# Exploring a nanobody's interface with CheD

The starting design is a 117-residue nanobody that lays its third binding loop, CDR3, along a strand of its target, the probable chemoreceptor glutamine deamidase CheD from Stenotrophomonas maltophilia. All structures and binding effects described here come from computation, not measurement.

Target sequence: MNASLRTDDVMRYQDARFKTIAAKLLPTQYLVVDDTTALTTTLGSCVAACLRDPVLKIGGMNHFLLPEGNAGDGAPARYGSYAMELLINDMLKRGAHRKRIEAKVFGGANVLKGFTSNPVGTRNAEFVRQYLQAEHIPIIAEDLCGIHPRKIWFFADTGRVVVQRLPHAHEAEVAATESAVRARLSKAPVTGGVELFE

Starting design: QLQLVESGGGLVQAGGSMRLSCAASGFGDIYSMGWHRQAPGKQRELVAKIEDGRIYYDDSVKGRFTISRDNTKNTVYLQMNSLKVEDTAVYYCAAEPRSKRSGLEYWGQGTQVTVSS

Numbering runs sequentially along each chain, without an antibody scheme. Binder G103, E105 and W107 form backbone hydrogen bonds with target V161 and V163. Binder E96 and E105 make salt bridges to target R160, while binder L104 rests against target F106, A141 and V161. Each variant is built from and compared with the incumbent, the best design so far.

## G103Q and E105N

Do G103Q and E105N in CDR3 cost us any binding? Yes, the predicted loss is large. The original residues pair with the target strand, and E105 attracts target R160, but the variant has no reliable placement. Neither replacement can be blamed alone.

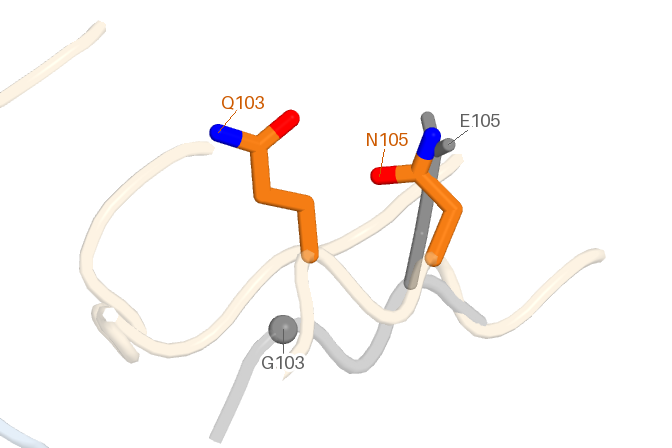
G103Q and E105N, with old side chains gray, new ones orange and target residues, wherever drawn, blue. In every panel, a dashed line is a polar contact in that particular model; the text counts only contacts that most of the models share.

## R101M and L104M

True or false: the CDR3 variant with R101M and L104M would outperform the incumbent? False, it is predicted to underperform. Binder R101 only grazes target I140, whereas M101 lies against target A141. Binder M104 keeps target F106 and A141 but loses V161, and binder E96 loses its salt bridge. These losses may outweigh the new contacts.

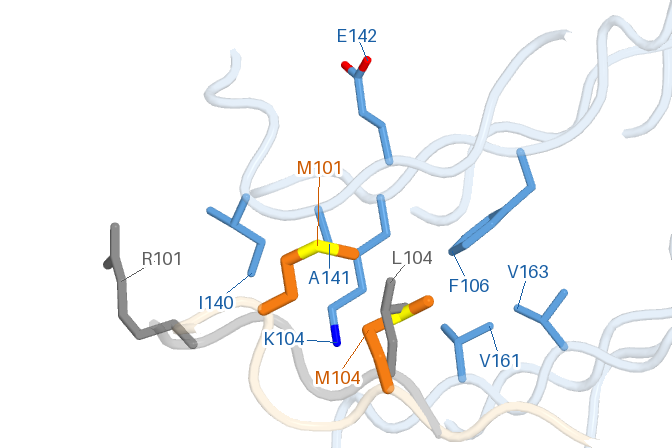
R101M and L104M near target F106, I140, A141 and V161.

## R101K and G103D

Could R101K with G103D weaken the interaction? Unlikely; predicted binding stays similar. Binder K101 remains peripheral, while D103 keeps glycine's backbone bond and adds a salt bridge to target R160. That arginine already has acidic partners, so another may add little. The incumbent stays.

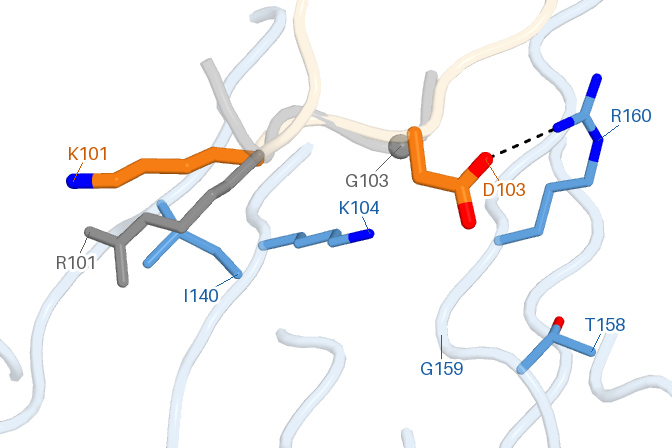
R101K and G103D near target K104, I140 and R160.

## R101Y and Y106R

True or false: R101Y with Y106R, both in CDR3, would favor binding? False; they are predicted to disfavor it strongly. In the incumbent, Y106 hydrogen-bonds to target D143 and leans on target V163, while R101 hardly participates. The variant's position is too uncertain to reveal new contacts.

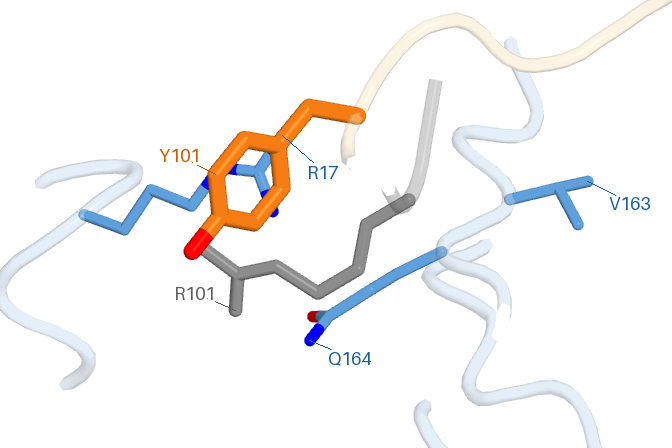
R101Y with target R17, V163 and Q164.

## R101M and E105V

Would you say R101M with E105V tends to improve or spoil binding? It is predicted to spoil it. Binder M101 finds no steady partner, and V105 keeps the backbone bonds but cannot form glutamate's salt bridge. Binder E96 also lets go of target R160, so neglect of that arginine may explain the decline.

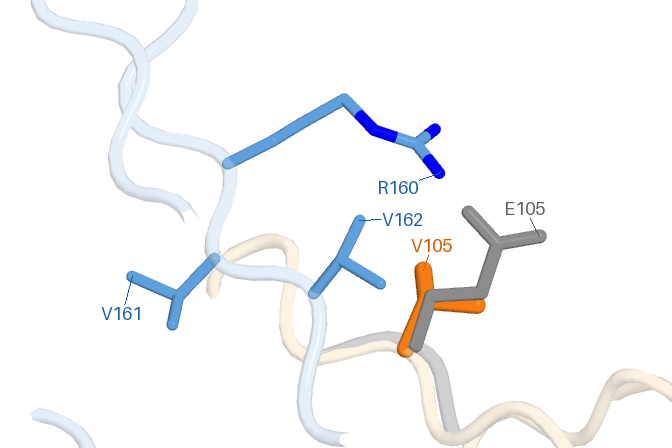
E105V beside target R160, V161 and V162.

## Y106N

Does Y106N leave binding unchanged? No, predicted binding falls steeply. Tyrosine offers a hydrogen bond to target D143 and a broad ring to target V163; with asparagine, no dependable complex emerges. Asparagine is probably too short to do both jobs.

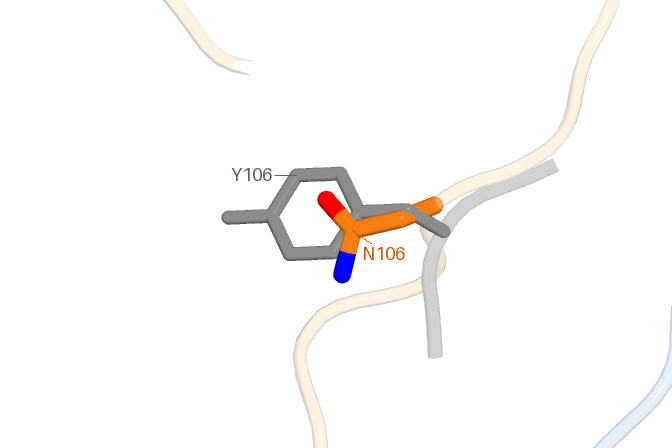
Close-up of Y106N.

## E96Y and K100H

Do E96Y and K100H in CDR3 cost us anything? Yes, predicted binding drops. Binder Y96 gives up the salt bridge to target R160 and finds no lasting substitute. Position 100 merely trades a brush with target I140 for one with A141. Binder G103 also loses its backbone bond, suggesting looser strand pairing.

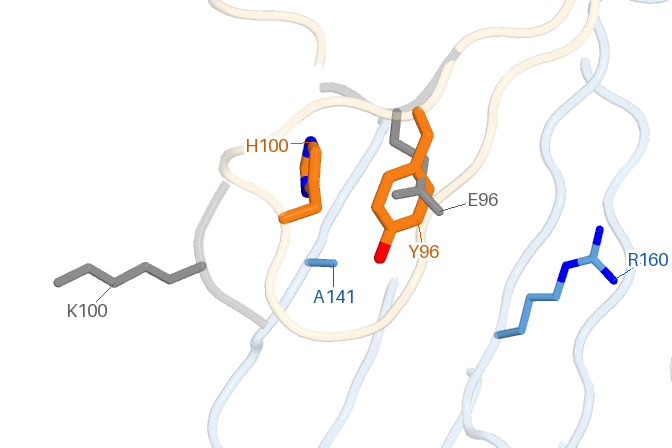
E96Y and K100H with target A141 and R160.

## G103V and E105I

True or false: the variant with G103V and E105I would outperform the incumbent? False, it is predicted to fall far behind. Both positions originally pair with the target strand, but the variant cannot be placed with confidence. Side chains that branch next to the backbone may crowd this stretch, and glutamate's charge is gone too.

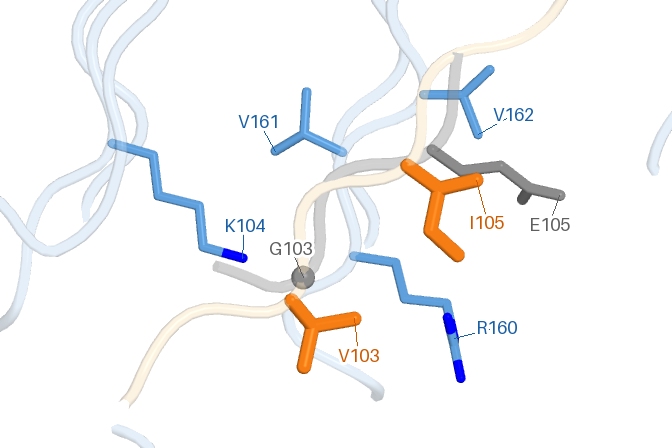
G103V and E105I with target K104, R160, V161 and V162.

## Y56K and G103P

Could Y56K in CDR2, together with G103P, weaken the interaction? Unlikely; it is expected to stay similar. Position 56 has no steady target contact either way. Proline loses glycine's backbone bond to target V161 but presses against target R160, while binder E105 loses its salt bridge and binder Y92 reaches target R17. Gains and losses may cancel, and the incumbent stays.

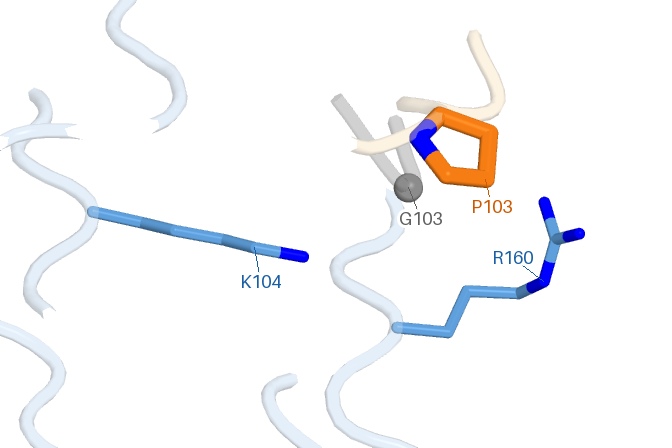
G103P beside target K104 and R160.

## R101N and G103N

True or false: R101N with G103N would favor binding? True, predicted binding improves, and this variant becomes the incumbent. Binder N101 stays at the margin. N103 keeps the backbone bond to target V161, lies against target R160, and adds hydrogen bonds to that arginine and the target T158 backbone. An amide can both donate and accept hydrogen bonds, which may suit this spot, though this pair alone cannot assign credit.

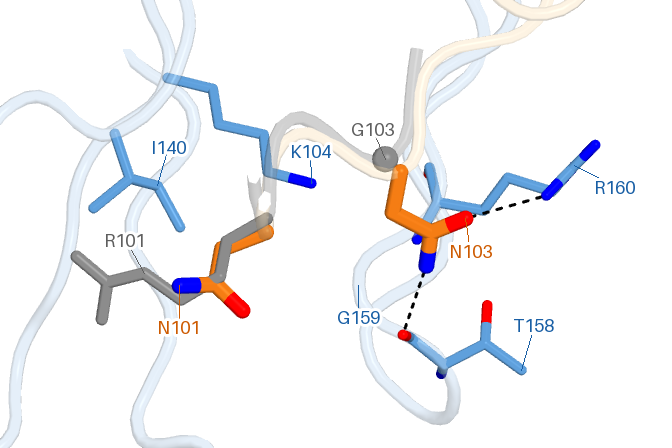
R101N and G103N near target I140, T158 and R160.

## D29S

Would you expect D29S in CDR1 to improve or spoil binding? In the prediction it seems to do neither. Neither side chain steadily touches the target, and extra framework contacts bring no evident benefit. The replacement is not kept.

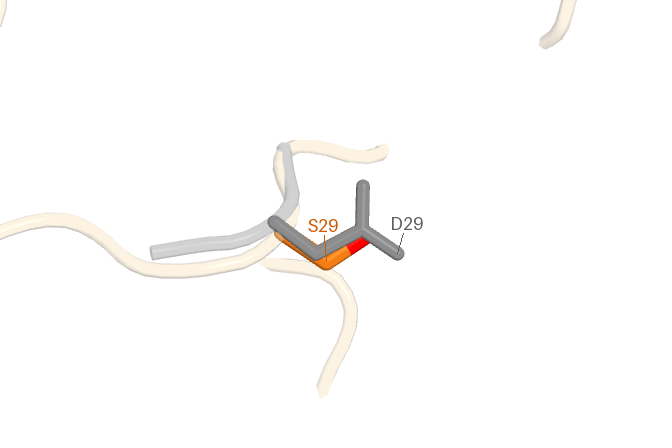
Close-up of D29S.

## E105F

Does E105F leave binding unchanged? No, predicted binding rises slightly, making this the incumbent. Phenylalanine gives up the salt bridge but keeps the backbone bonds, stays against target R160 and reaches target V162. Covering the valine and arginine's hydrocarbon stem plausibly makes up for the lost charge.

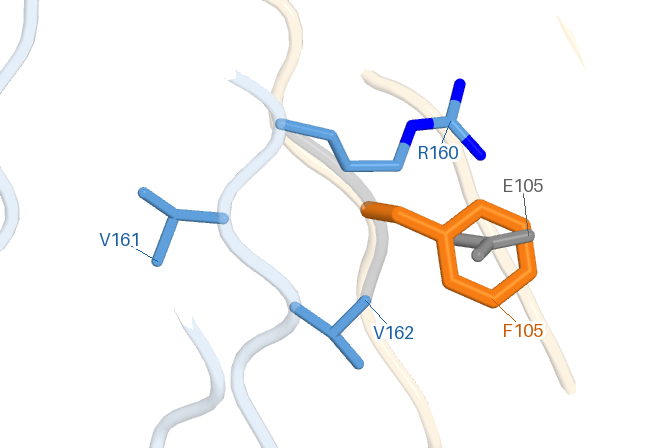
E105F beside target R160, V161 and V162.

## N101R

Does restoring arginine with N101R cost us anything? No cost; predicted binding holds, and the incumbent keeps N101. Arginine settles against target I140, which asparagine only skims. The tie suggests that the earlier paired gain comes mainly from binder N103.

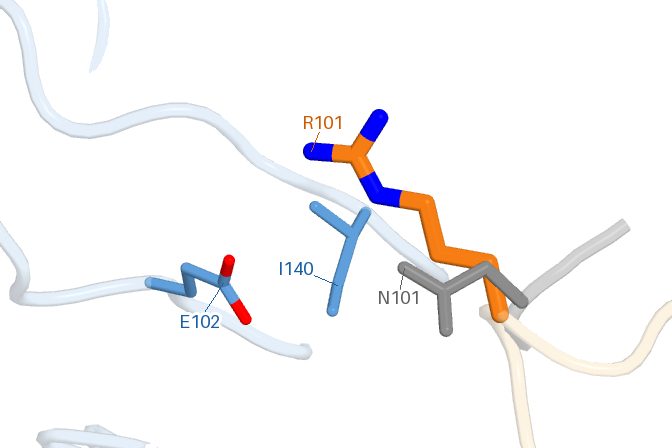
N101R near target E102 and I140.

## N103D

True or false: the N103D variant would outperform the incumbent? False, it is predicted to underperform. Aspartate forms a salt bridge with target R160 but loses the hydrogen bond to the target T158 backbone. It matches asparagine in size yet lacks its donor group, so donating that bond appears more useful here than carrying a charge.

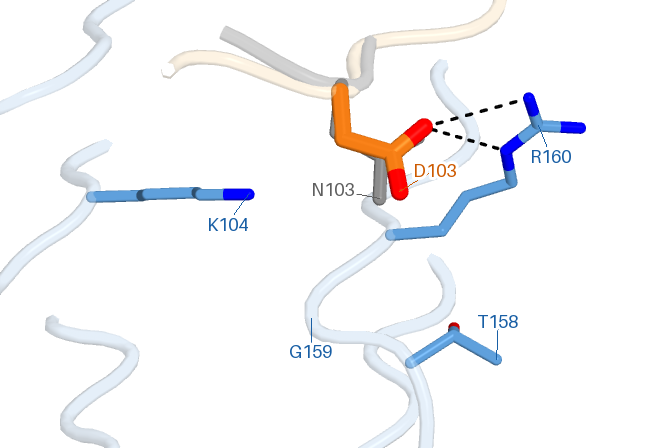
N103D beside target T158, G159 and R160.

## N101R and F105E

Could N101R with F105E weaken the interaction? Unlikely; computed binding is about the same, and the incumbent stays. Binder R101 moves onto target I140, and E105 exchanges contact with target V162 for a salt bridge to target R160, while binder E96 loses its own. The tie is a reminder that phenylalanine's predicted advantage is small.

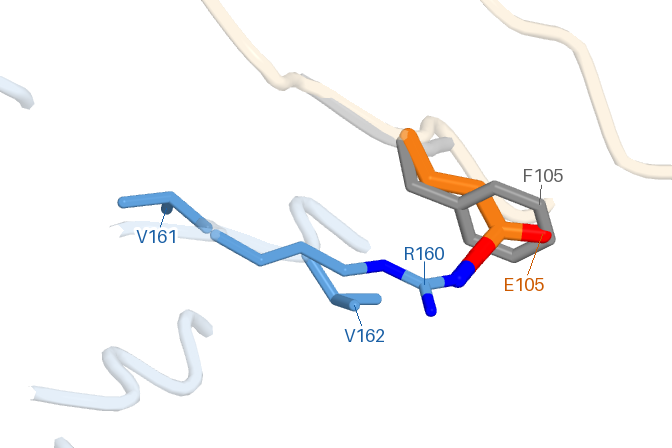
F105E beside target R160, V161 and V162.

## D52N and F105L

True or false: D52N in CDR2, together with F105L, would favor binding? True, by a slight predicted margin, and both replacements pass into the incumbent. Position 52 has no steady target partner before or after. Leucine retains phenylalanine's backbone bonds and its contacts with target R160 and V162. The contacts do not clearly explain the gain, and neither replacement is isolated.

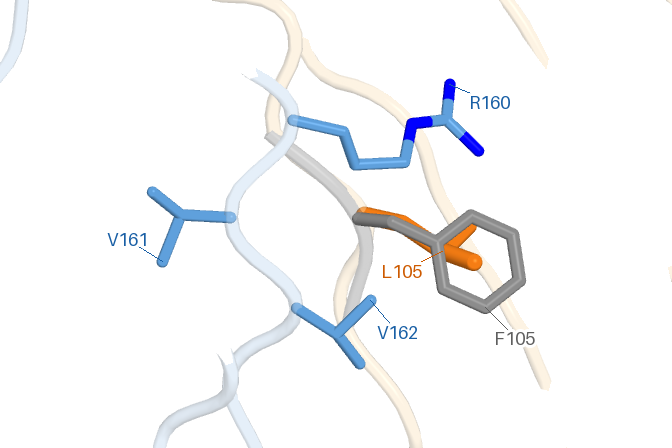
F105L beside target R160, V161 and V162.

## N103P and L105E

Would you say N103P with L105E tends to improve or spoil binding? It is predicted to spoil it badly. Proline loses asparagine's hydrogen bonds to target T158 and R160, though its backbone bonds to target K104. Glutamate trades leucine's packing for a salt bridge. Proline's earlier tie is against glycine, which has no side-chain bonds to lose, and that may partly explain the contrast.

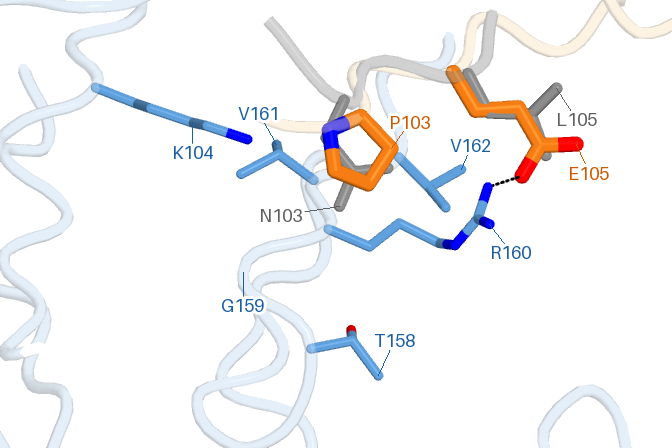
N103P and L105E with target K104, T158, R160 and V162.

## N103L and L105E

Do N103L and L105E leave binding unchanged? No, predicted binding goes down. Binder L103 lies against target G159 and R160 but cannot make the amide's hydrogen bonds, and E105 again swaps packing for charge. Nonpolar contact at position 103 apparently cannot repay the combined losses.

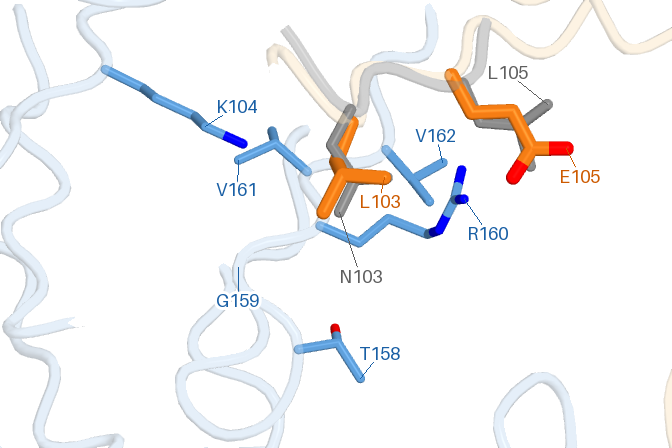
N103L and L105E with target T158, G159, R160 and V162.

## Y106R

Does Y106R on its own cost us any binding? Yes, a great deal in the prediction. Arginine might seem a natural partner for target D143, yet no credible bound arrangement appears. As with asparagine, the likely problem is losing a ring that covers target V163 while holding a hydroxyl toward the aspartate.

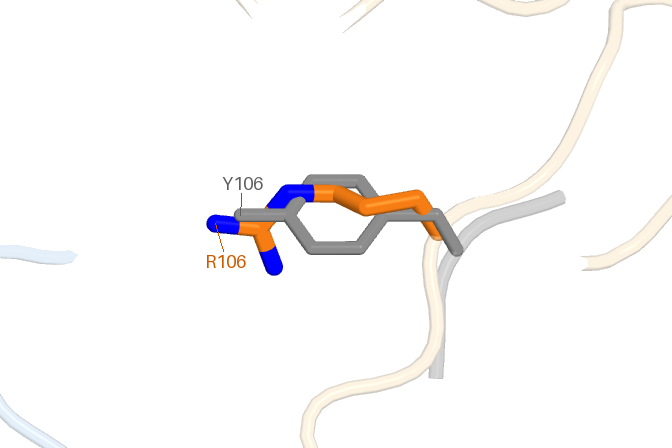
Close-up of Y106R.

## The resulting design

The best design overall comes from the D52N and F105L variant. Relative to the start it carries D52N, R101N, G103N and E105L, and it is predicted to bind far better, with a confidently modelled interface.

Final sequence: QLQLVESGGGLVQAGGSMRLSCAASGFGDIYSMGWHRQAPGKQRELVAKIENGRIYYDDSVKGRFTISRDNTKNTVYLQMNSLKVEDTAVYYCAAEPRSKNSNLLYWGQGTQVTVSS

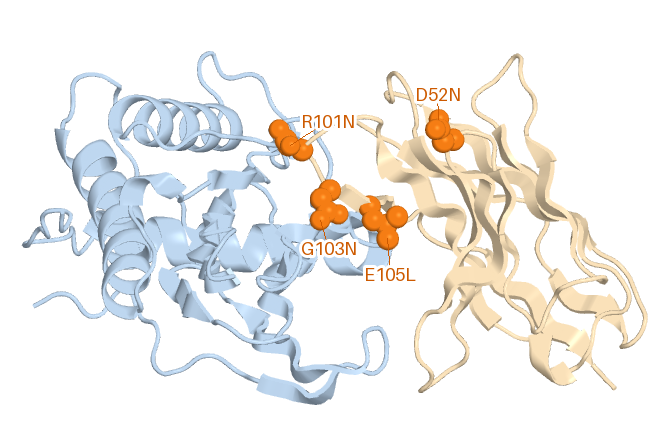
The whole final complex, with the target pale blue, the binder pale orange and side chains that differ from the start as orange spheres.

## What CheD wants from a binder

The predictions favor a binder that pairs its backbone with target V161 and V163 through positions 103, 105 and 107. At 103 they prefer asparagine, whose amide links target T158 and R160. At 105 they lean slightly toward leucine or phenylalanine, covering target R160 and V162, although glutamate remains workable. At 106 they strongly prefer tyrosine to asparagine or arginine.

They also support keeping binder L104 against target F106, A141 and V161, and binder E96 opposite target R160, though both are tested only in paired replacements. Binder W107 makes broad contact but is never varied. Binder positions 29, 56 and 101 appear tolerant of some change.

The predictions discourage trading binder N103 for aspartate and, on paired evidence, for proline or leucine. Variants with valine, isoleucine or asparagine at 105 also fare poorly, always alongside another replacement. Around target R160, they favor well-placed hydrogen bonds and nonpolar contact over additional negative charge.